# A nanobody against an Idiomarinaceae tail assembly chaperone

The target chaperone, possibly a single domain of it: MGFKFKRVNEITWPVTADVPQDGGKTEKHDFFCRFRYITRSEFNRLQALGEEALMRHVIVGVGETKEDIDTTEKTIREVTEVPYYTSAIYQAFLKVLIGAEAKN

The starting nanobody: QVQLVESGGGSVQAGGSLRLSCAASGTTSSIHTMGWFRQAPGKEREGVAALIAFDGSTYYADSVKGRFTVSLDNAKNTVYLQMNSLKPEDTALYYCAAALYRPGNWANEDQWAYWGQGTQVTVSA

Here is the predicted structure of the unmutated complex.
């Protein structure tokens, strides 16, 4: 009997972005991102290539609800081209890596 | 921006071999996965093979496993499709594709950001 892993290959995780609004305030945009599981060695190799390479590997899709994850390249690219959405997704992924609960 | 240029298509008799090439240019460091698709007349475009650039993992359609091999030359930013034991049903327009994000389903066209114009492969009986 070996060690019994409690891991999943993909995980859908909540993300909160603070979206700038006209007039100097922000609004929260709550959505979901689906991430691929990675090992420590995969993480080290990808992070050495850069945070962009890491994000391109681990992002599987985005959606307004956890049931409606859109995995199309166009949607992922359009969302990740917006800096405050990309920043929010990356922060959410860091929480997945360390096993932190999905909260700010 | 990524540009993809296929070459190596042609006509061959059944049982023969061809090697397709796809040269990538532009912001090629942003490419996560390279792939090959094909479309026969009157049919939907289908995935043939894919290769993840950073670790070399490969995927194949069941119809080509054991006959086709995808490979990558990182120094040239060129992906190859070696096609052996060709059959008439392999006749199609073959497209190279690049995905900027890891495809959830590599055979699904909507996972891929950039496409070549295609190269024709014709396999006669």
């Amino acid at each position: 009997m070996g060690f019994k892993f409690k891991r999943v290959n993909e995980i859908t995780w909540p993300v909160t972005a603070d979206v700038p609004q006209d007039g100097g305030k922000t609004e929260k945009h709550d959505f979901f991102c689906r991430f691929r599981y990675i090992t420590r060695s995969e993480f080290n190799r990808l992070q050495a290539l850069g945070e962009e390479a890491l994000m391109r590997h681990v992002i599987v899709g985005v959606g307004e609800t956890k049931e409606d994850i859109d995995t199309t390249e166009k949607t992922i690219r359009e969302v990740t081209e917006v800096p405050y959405y990309t920043s929010a997704i990356y922060q959410a992924f860091l929480k997945v890596l360390i096993g932190a609960e999905a909260k700010n | 921006q990524v540009q993809l240029v296929e070459s190596g298509g042609g006509s061959v008799q059944a049982g023969g071999s061809l090697r397709l090439s796809c040269a990538a240019s532009g912001t090629t460091s942003s490419i996560h996965t390279m792939g090959w698709f094909r479309q026969a007349p009157g049919k939907e475009r289908e995935g043939v093979a894919a290769l993840i650039a950073f670790d070399g993992s490969t995927y194949y359609a069941d119809s080509v496993k054991g006959r086709f091999t995808v490979s990558l030359d990182n120094a040239k930013n060129t992906v190859y499709l070696q096609m052996n034991s060709l059959k008439p049903e392999d006749t199609a327009l073959y497209y190279c594709a690049a995905a900027l994000y890891r495809p959830g389903n590599w055979a699904n066209e909507d996972q891929w950001a950039y496409w070549g114009q295609g190269t024709q492969v014709t396999v006669s009986a």

The site is largely helical. Target Arg45, Leu46 and His57 meet the binder's CDR2, target Arg56 and His57 meet CDR1 and CDR3, and the target stretch from Thr71 to Thr80 meets CDR3. Numbering is sequential along each chain, not an antibody scheme.

All structures and binding effects here are computed, not measured. Each round edits the parent, the best design so far.

## The flanks of the site

Round 1. Binder His32 rests against target Arg56 and hydrogen-bonds to His57, while binder Ala113 touches target Glu73. Would His32Phe + Ala113Ile outcompete the parent?

Result: No, it is predicted to lose badly, with no reliable bound structure. Phenylalanine cannot make histidine's hydrogen bond, but either edit could be responsible.

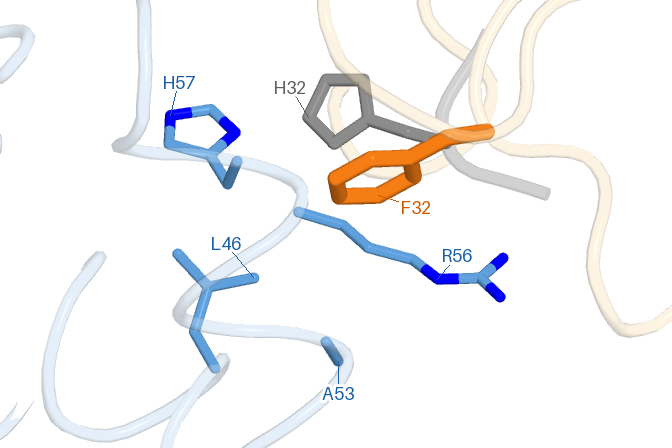
His32Phe beside target Leu46, Ala53, Arg56 and His57, with the old side chain gray, the new one orange and target residues blue. These views use one predicted model apiece and draw its polar contacts as dashes; some don't hold up in repeat predictions, and the text doesn't count them.

Round 2. Binder Ser30 grazes target Arg56. Binder Asp110 touches target Thr72 and hydrogen-bonds, backbone to backbone, with Glu73. Does Ser30Phe + Asp110Pro cost any binding?

Result: Yes, much predicted binding is lost, and the binder's placement is uncertain. Proline lacks an amide hydrogen and restricts the backbone, which may disrupt that pairing.

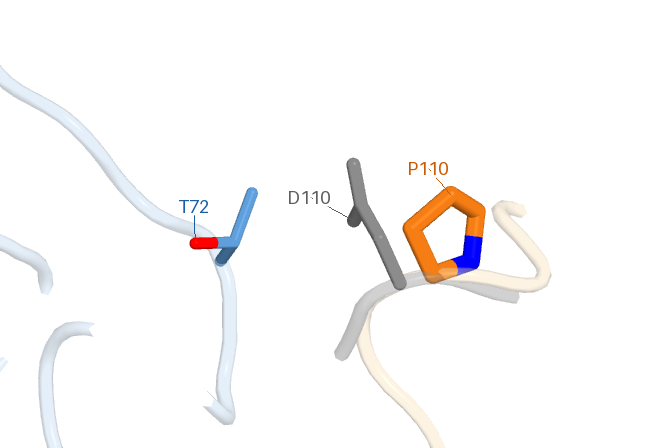
Asp110Pro beside target Thr72.

## CDR2 and CDR3 against the helices

Round 3. Binder Phe54 lies on target Arg45, Leu46 and His57. Binder Tyr101 nestles among target Met55, Arg56, Ile59, Ile76 and Arg77 and hydrogen-bonds to Thr80. Binder Gln111 hydrogen-bonds to target Thr71. Does the binder attach better after Phe54Leu + Tyr101Ser + Gln111Glu?

Result: No, it is expected to attach far less well, and no dependable complex emerges. Removing two aromatic rings probably sacrifices nonpolar packing.

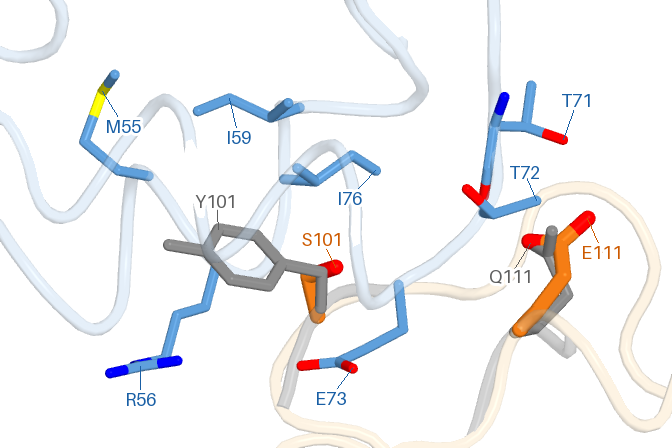
Tyr101Ser + Gln111Glu overlaid on the parent's pose, near target Met55, Ile59, Thr71 and Ile76.

Round 4. Binder Phe54 and Leu100 make backbone hydrogen bonds to target Arg45 and Arg56, respectively. Which way does Phe54Ser + Leu100Asn move binding?

Result: Sharply downward in the prediction, with no settled pose. Backbone bonds need no particular side chain, so lost hydrophobic bulk may be the cause.

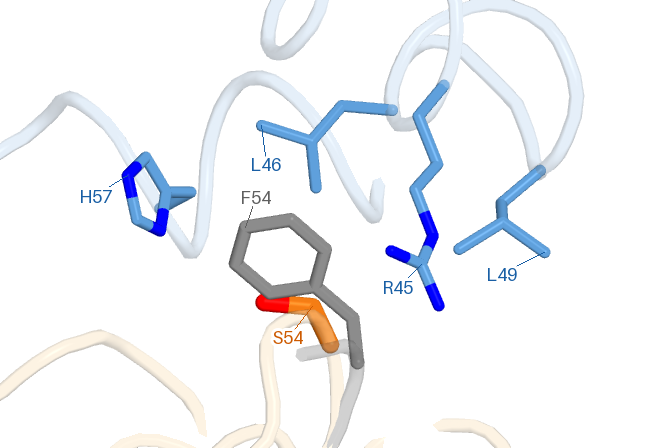
Phe54Ser overlaid on the parent's pose, near target Arg45, Leu46, Leu49 and His57.

Round 5. Binder Leu100 and Tyr101 both contact target Arg56. Does Leu100Ile + Tyr101Arg improve recognition?

Result: No, predicted recognition worsens greatly, leaving the contacts unresolved. A positive charge plausibly suits neither target Arg56 and Arg77 nor their nonpolar neighbors.

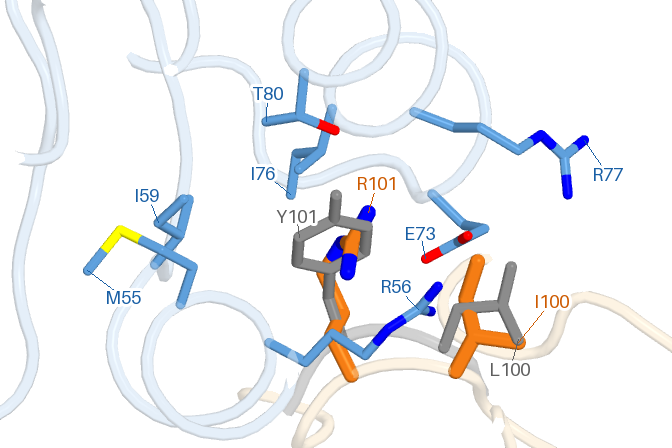
Leu100Ile + Tyr101Arg near target Arg56, Ile59, Ile76 and Arg77.

Round 6. Binder Leu100 and Tyr101 meet target Arg56, while binder Asp110 meets target Thr72 and Glu73. Would Leu100Tyr + Tyr101Arg + Asp110Tyr outcompete the parent?

Result: No, it would be expected to lose heavily, and it cannot be placed reliably. The recurring arginine is a suspect, though the other edits cannot be judged separately.

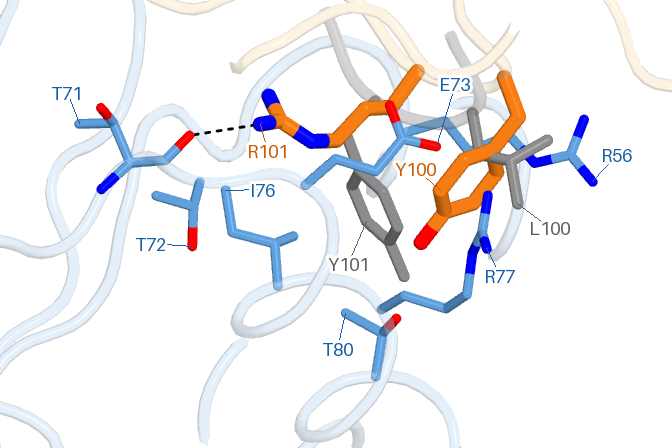
Leu100Tyr + Tyr101Arg near target Arg56, Glu73, Ile76 and Arg77.

Round 7. Binder Phe54 covers target Leu46, binder Tyr101 bonds to target Thr80, and binder Ala113 touches target Glu73. Does Phe54Thr + Tyr101Phe + Ala113Leu cost any binding?

Result: Yes, the computed loss is large, with no trustworthy structure. Losing the ring at binder position 54 may matter, but that edit is not isolated.

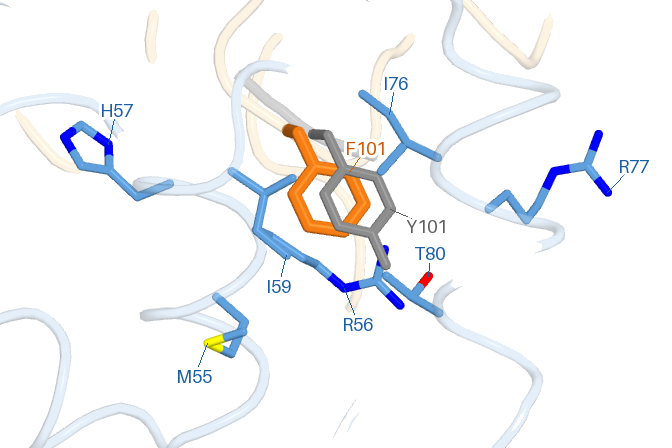
Tyr101Phe overlaid on the parent's pose, near target Met55, Arg56, Ile76 and Thr80.

Round 8. Binder Tyr101 reaches target Met55, Ile59 and Ile76, whereas binder Trp112 only brushes target Glu73. Does the binder attach better after Tyr101His + Trp112Phe?

Result: No, modelled attachment is far weaker and its geometry uncertain. Histidine may be too small and polar for this pocket, or the tryptophan may support the loop.

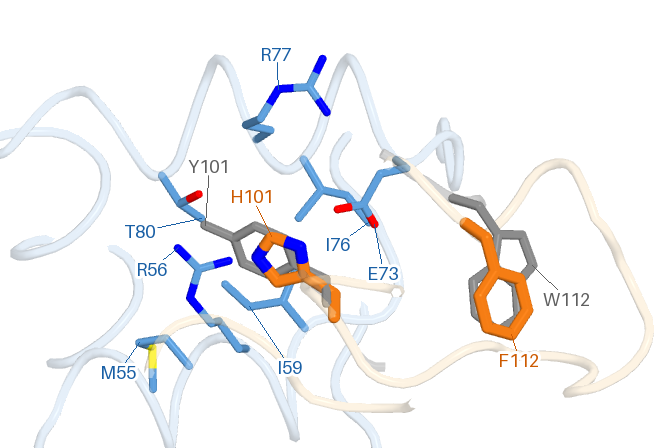
Tyr101His + Trp112Phe near target Met55, Ile59, Glu73 and Ile76.

## Around target Arg36, Arg56 and Arg77

Round 9. Binder Arg102 lies against target Arg36 and His57 and pairs backbones with Arg56. Binder Gly104 has no consistent contact. Which way does Arg102Tyr + Gly104Ser move binding?

Result: Upward. Predicted binding improves, and this variant becomes the parent. Binder Tyr102 keeps the packing and backbone bond, while binder Ser104 grazes target Val60 and Thr71. Removing a positive charge beside target Arg36 probably helps, although serine may contribute.

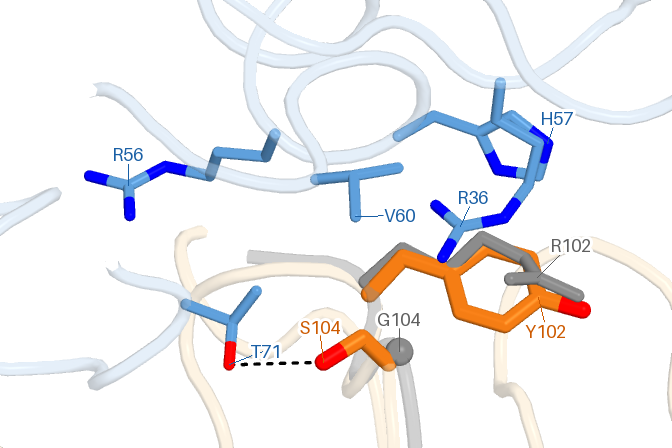
Arg102Tyr + Gly104Ser near target Arg36, His57, Val60 and Thr71.

Round 10. Binder Ser30 just reaches target Arg56, and binder Tyr101 still hydrogen-bonds to target Thr80. Does Ser30Glu + Tyr101Phe improve recognition?

Result: Yes, predicted recognition improves, and both edits carry forward. Binder Glu30 now presses against target Arg56, plausibly helped by their opposite charges. Binder Phe101 touches target Arg56, Ile76, Arg77 and Thr80 without the hydrogen bond, so the hydroxyl appears dispensable here.

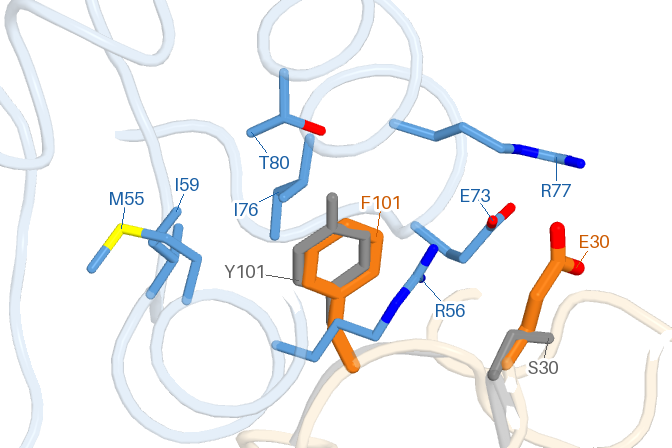
Ser30Glu + Tyr101Phe near target Arg56, Ile76, Arg77 and Thr80.

Round 11. Binder Tyr102 rests on target Arg36 and His57, and binder Ala113 on target Glu73. Would Tyr102Leu + Ala113Pro outcompete the parent?

Result: No, it is predicted to fall far behind, with no clear binding mode. Leucine may cover the surface less well, or proline may distort CDR3.

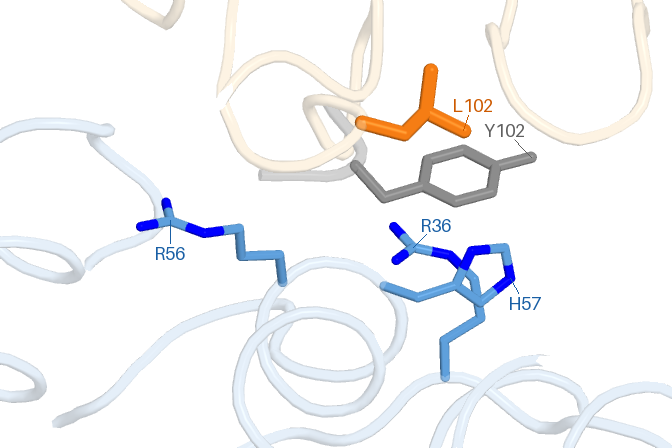
Tyr102Leu overlaid on the parent's pose, near target Arg36, Arg56 and His57.

Round 12. Binder Leu100 bonds through its backbone to target Arg56, binder Phe101 occupies the adjacent pocket, and binder Ala113 touches target Glu73. Does Leu100Glu + Phe101Tyr + Ala113Tyr cost any binding?

Result: Yes, predicted binding falls despite added contacts. Binder Glu100 forms salt bridges with target Arg56 and Arg77, binder Tyr101 regains its bond to target Thr80, and binder Tyr113 hydrogen-bonds to target Arg77. The new glutamate also approaches target Glu73, so repulsion and the cost of burying charge may outweigh these gains.

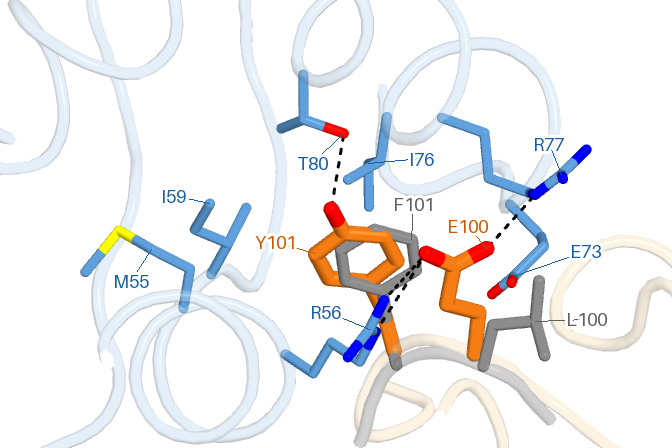
Leu100Glu + Phe101Tyr near target Arg56, Glu73, Arg77 and Thr80.

## The CDR2 patch and the CDR3 pocket

Round 13. Binder Phe54 now lies on target Arg45, Leu46 and Leu49, and binder Phe101 on target Arg56, Ile76, Arg77 and Thr80. Does the binder attach better after Phe54Tyr + Phe101Leu?

Result: No, it is expected to attach far less well, and no convincing complex appears. A hydroxyl may suit the target's leucines poorly, or the pocket may need a ring.

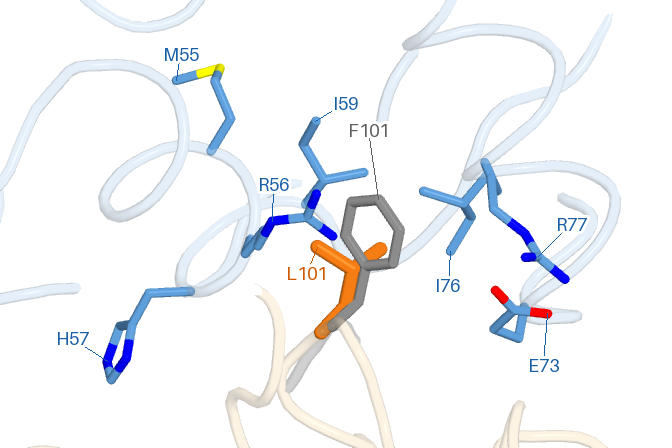
Phe101Leu overlaid on the parent's pose, near target Met55, Arg56, Ile76 and Arg77.

Round 14. Starting from those same phenylalanine contacts, which way does Phe54Tyr + Phe101Val move binding?

Result: Steeply downward in the prediction, again without a reliable pose. Valine may underfill the pocket, but the shared Phe54Tyr could also explain both rounds.

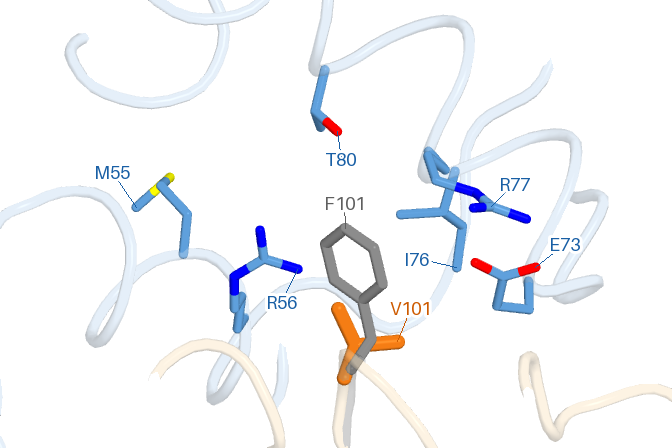
Phe101Val overlaid on the parent's pose, near target Arg56, Ile76, Arg77 and Thr80.

Round 15. Binder Ala53 and Ala107 make no lasting target contact, and binder Leu100 offers only its backbone bond to target Arg56. Does Ala53Pro + Leu100Tyr + Ala107Arg improve recognition?

Result: Yes, computed recognition improves, and all three edits join the parent. Binder Tyr100 keeps the backbone bond, lies against target Arg56 and Arg77, and hydrogen-bonds to target Glu52. Binder Ser29 and Glu30 gain backbone bonds to target Arg56, and Glu30 forms a salt bridge with target Arg77, while binder Gln111 loses its bond to the backbone of target Thr71. A neutral ring plausibly suits these arginines. Binder Pro53 and Arg107 still lack steady contacts but could help by shaping the loops.

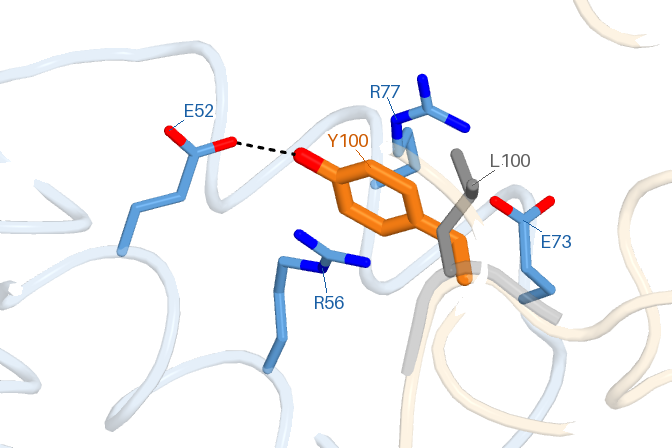
Leu100Tyr near target Glu52, Arg56, Glu73 and Arg77.

Round 16. Binder Tyr102 lies against target Arg36 and His57, and binder Ala113 against target Glu73. Would Tyr102Asn + Ala113Val outcompete the parent?

Result: No, it is predicted to lose by a wide margin. Both positions keep their contacts, and binder Asn102 adds a bond to the backbone of target His57, so local contacts do not explain the drop. Further along, binder Asp110 loses its backbone bond with target Glu73, and binder Gln111 trades packing against target Thr71 for a bond to its backbone, suggesting a shifted loop.

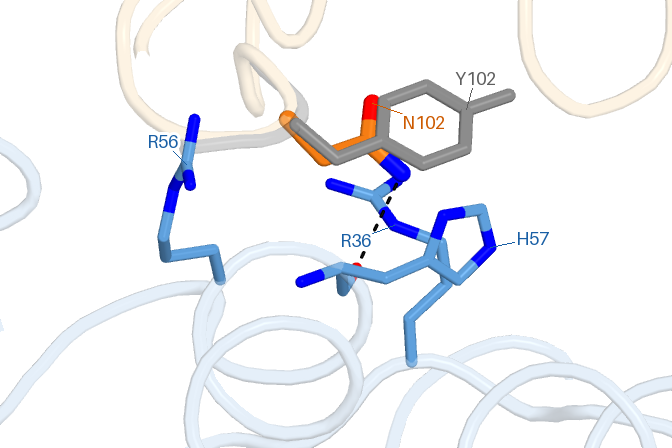
Tyr102Asn near target Arg36, Arg56 and His57.

## The whole interface

The best design comes from round 15 and carries Ser30Glu + Ala53Pro + Leu100Tyr + Tyr101Phe + Arg102Tyr + Gly104Ser + Ala107Arg. It is predicted to bind far better than the start, with a confidently modelled interface.

Its sequence: QVQLVESGGGSVQAGGSLRLSCAASGTTSEIHTMGWFRQAPGKEREGVAALIPFDGSTYYADSVKGRFTVSLDNAKNTVYLQMNSLKPEDTALYYCAAAYFYPSNWRNEDQWAYWGQGTQVTVSA

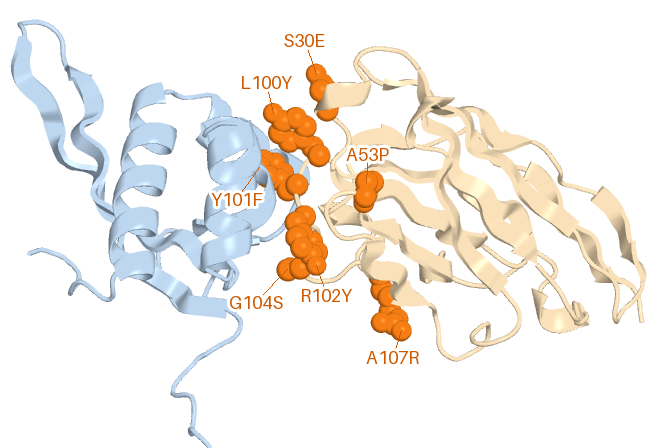
The final complex, with the target pale blue, the binder pale orange and side chains changed from the start as orange spheres.

Because edits always come in groups, preferences at single positions are inferences. The predictions favor an aromatic run in the binder's CDR3: tyrosine at 100 against target Arg56 and Arg77, phenylalanine or tyrosine at 101 beside target Ile76, and tyrosine at 102 against target Arg36 and His57. They also favor glutamate at binder position 30, near the target's arginines. Binder His32 and Phe54, the backbone bond of Asp110, polar Gln111 and small Ala113 complete the interface, and every variant changing one of them fares worse.

The predictions argue against small, aliphatic or strongly polar replacements at binder position 101, positive charge beside target Arg36, and negative charge beside target Glu73. Extra hydrogen bonds and salt bridges alone do not ensure better predicted binding.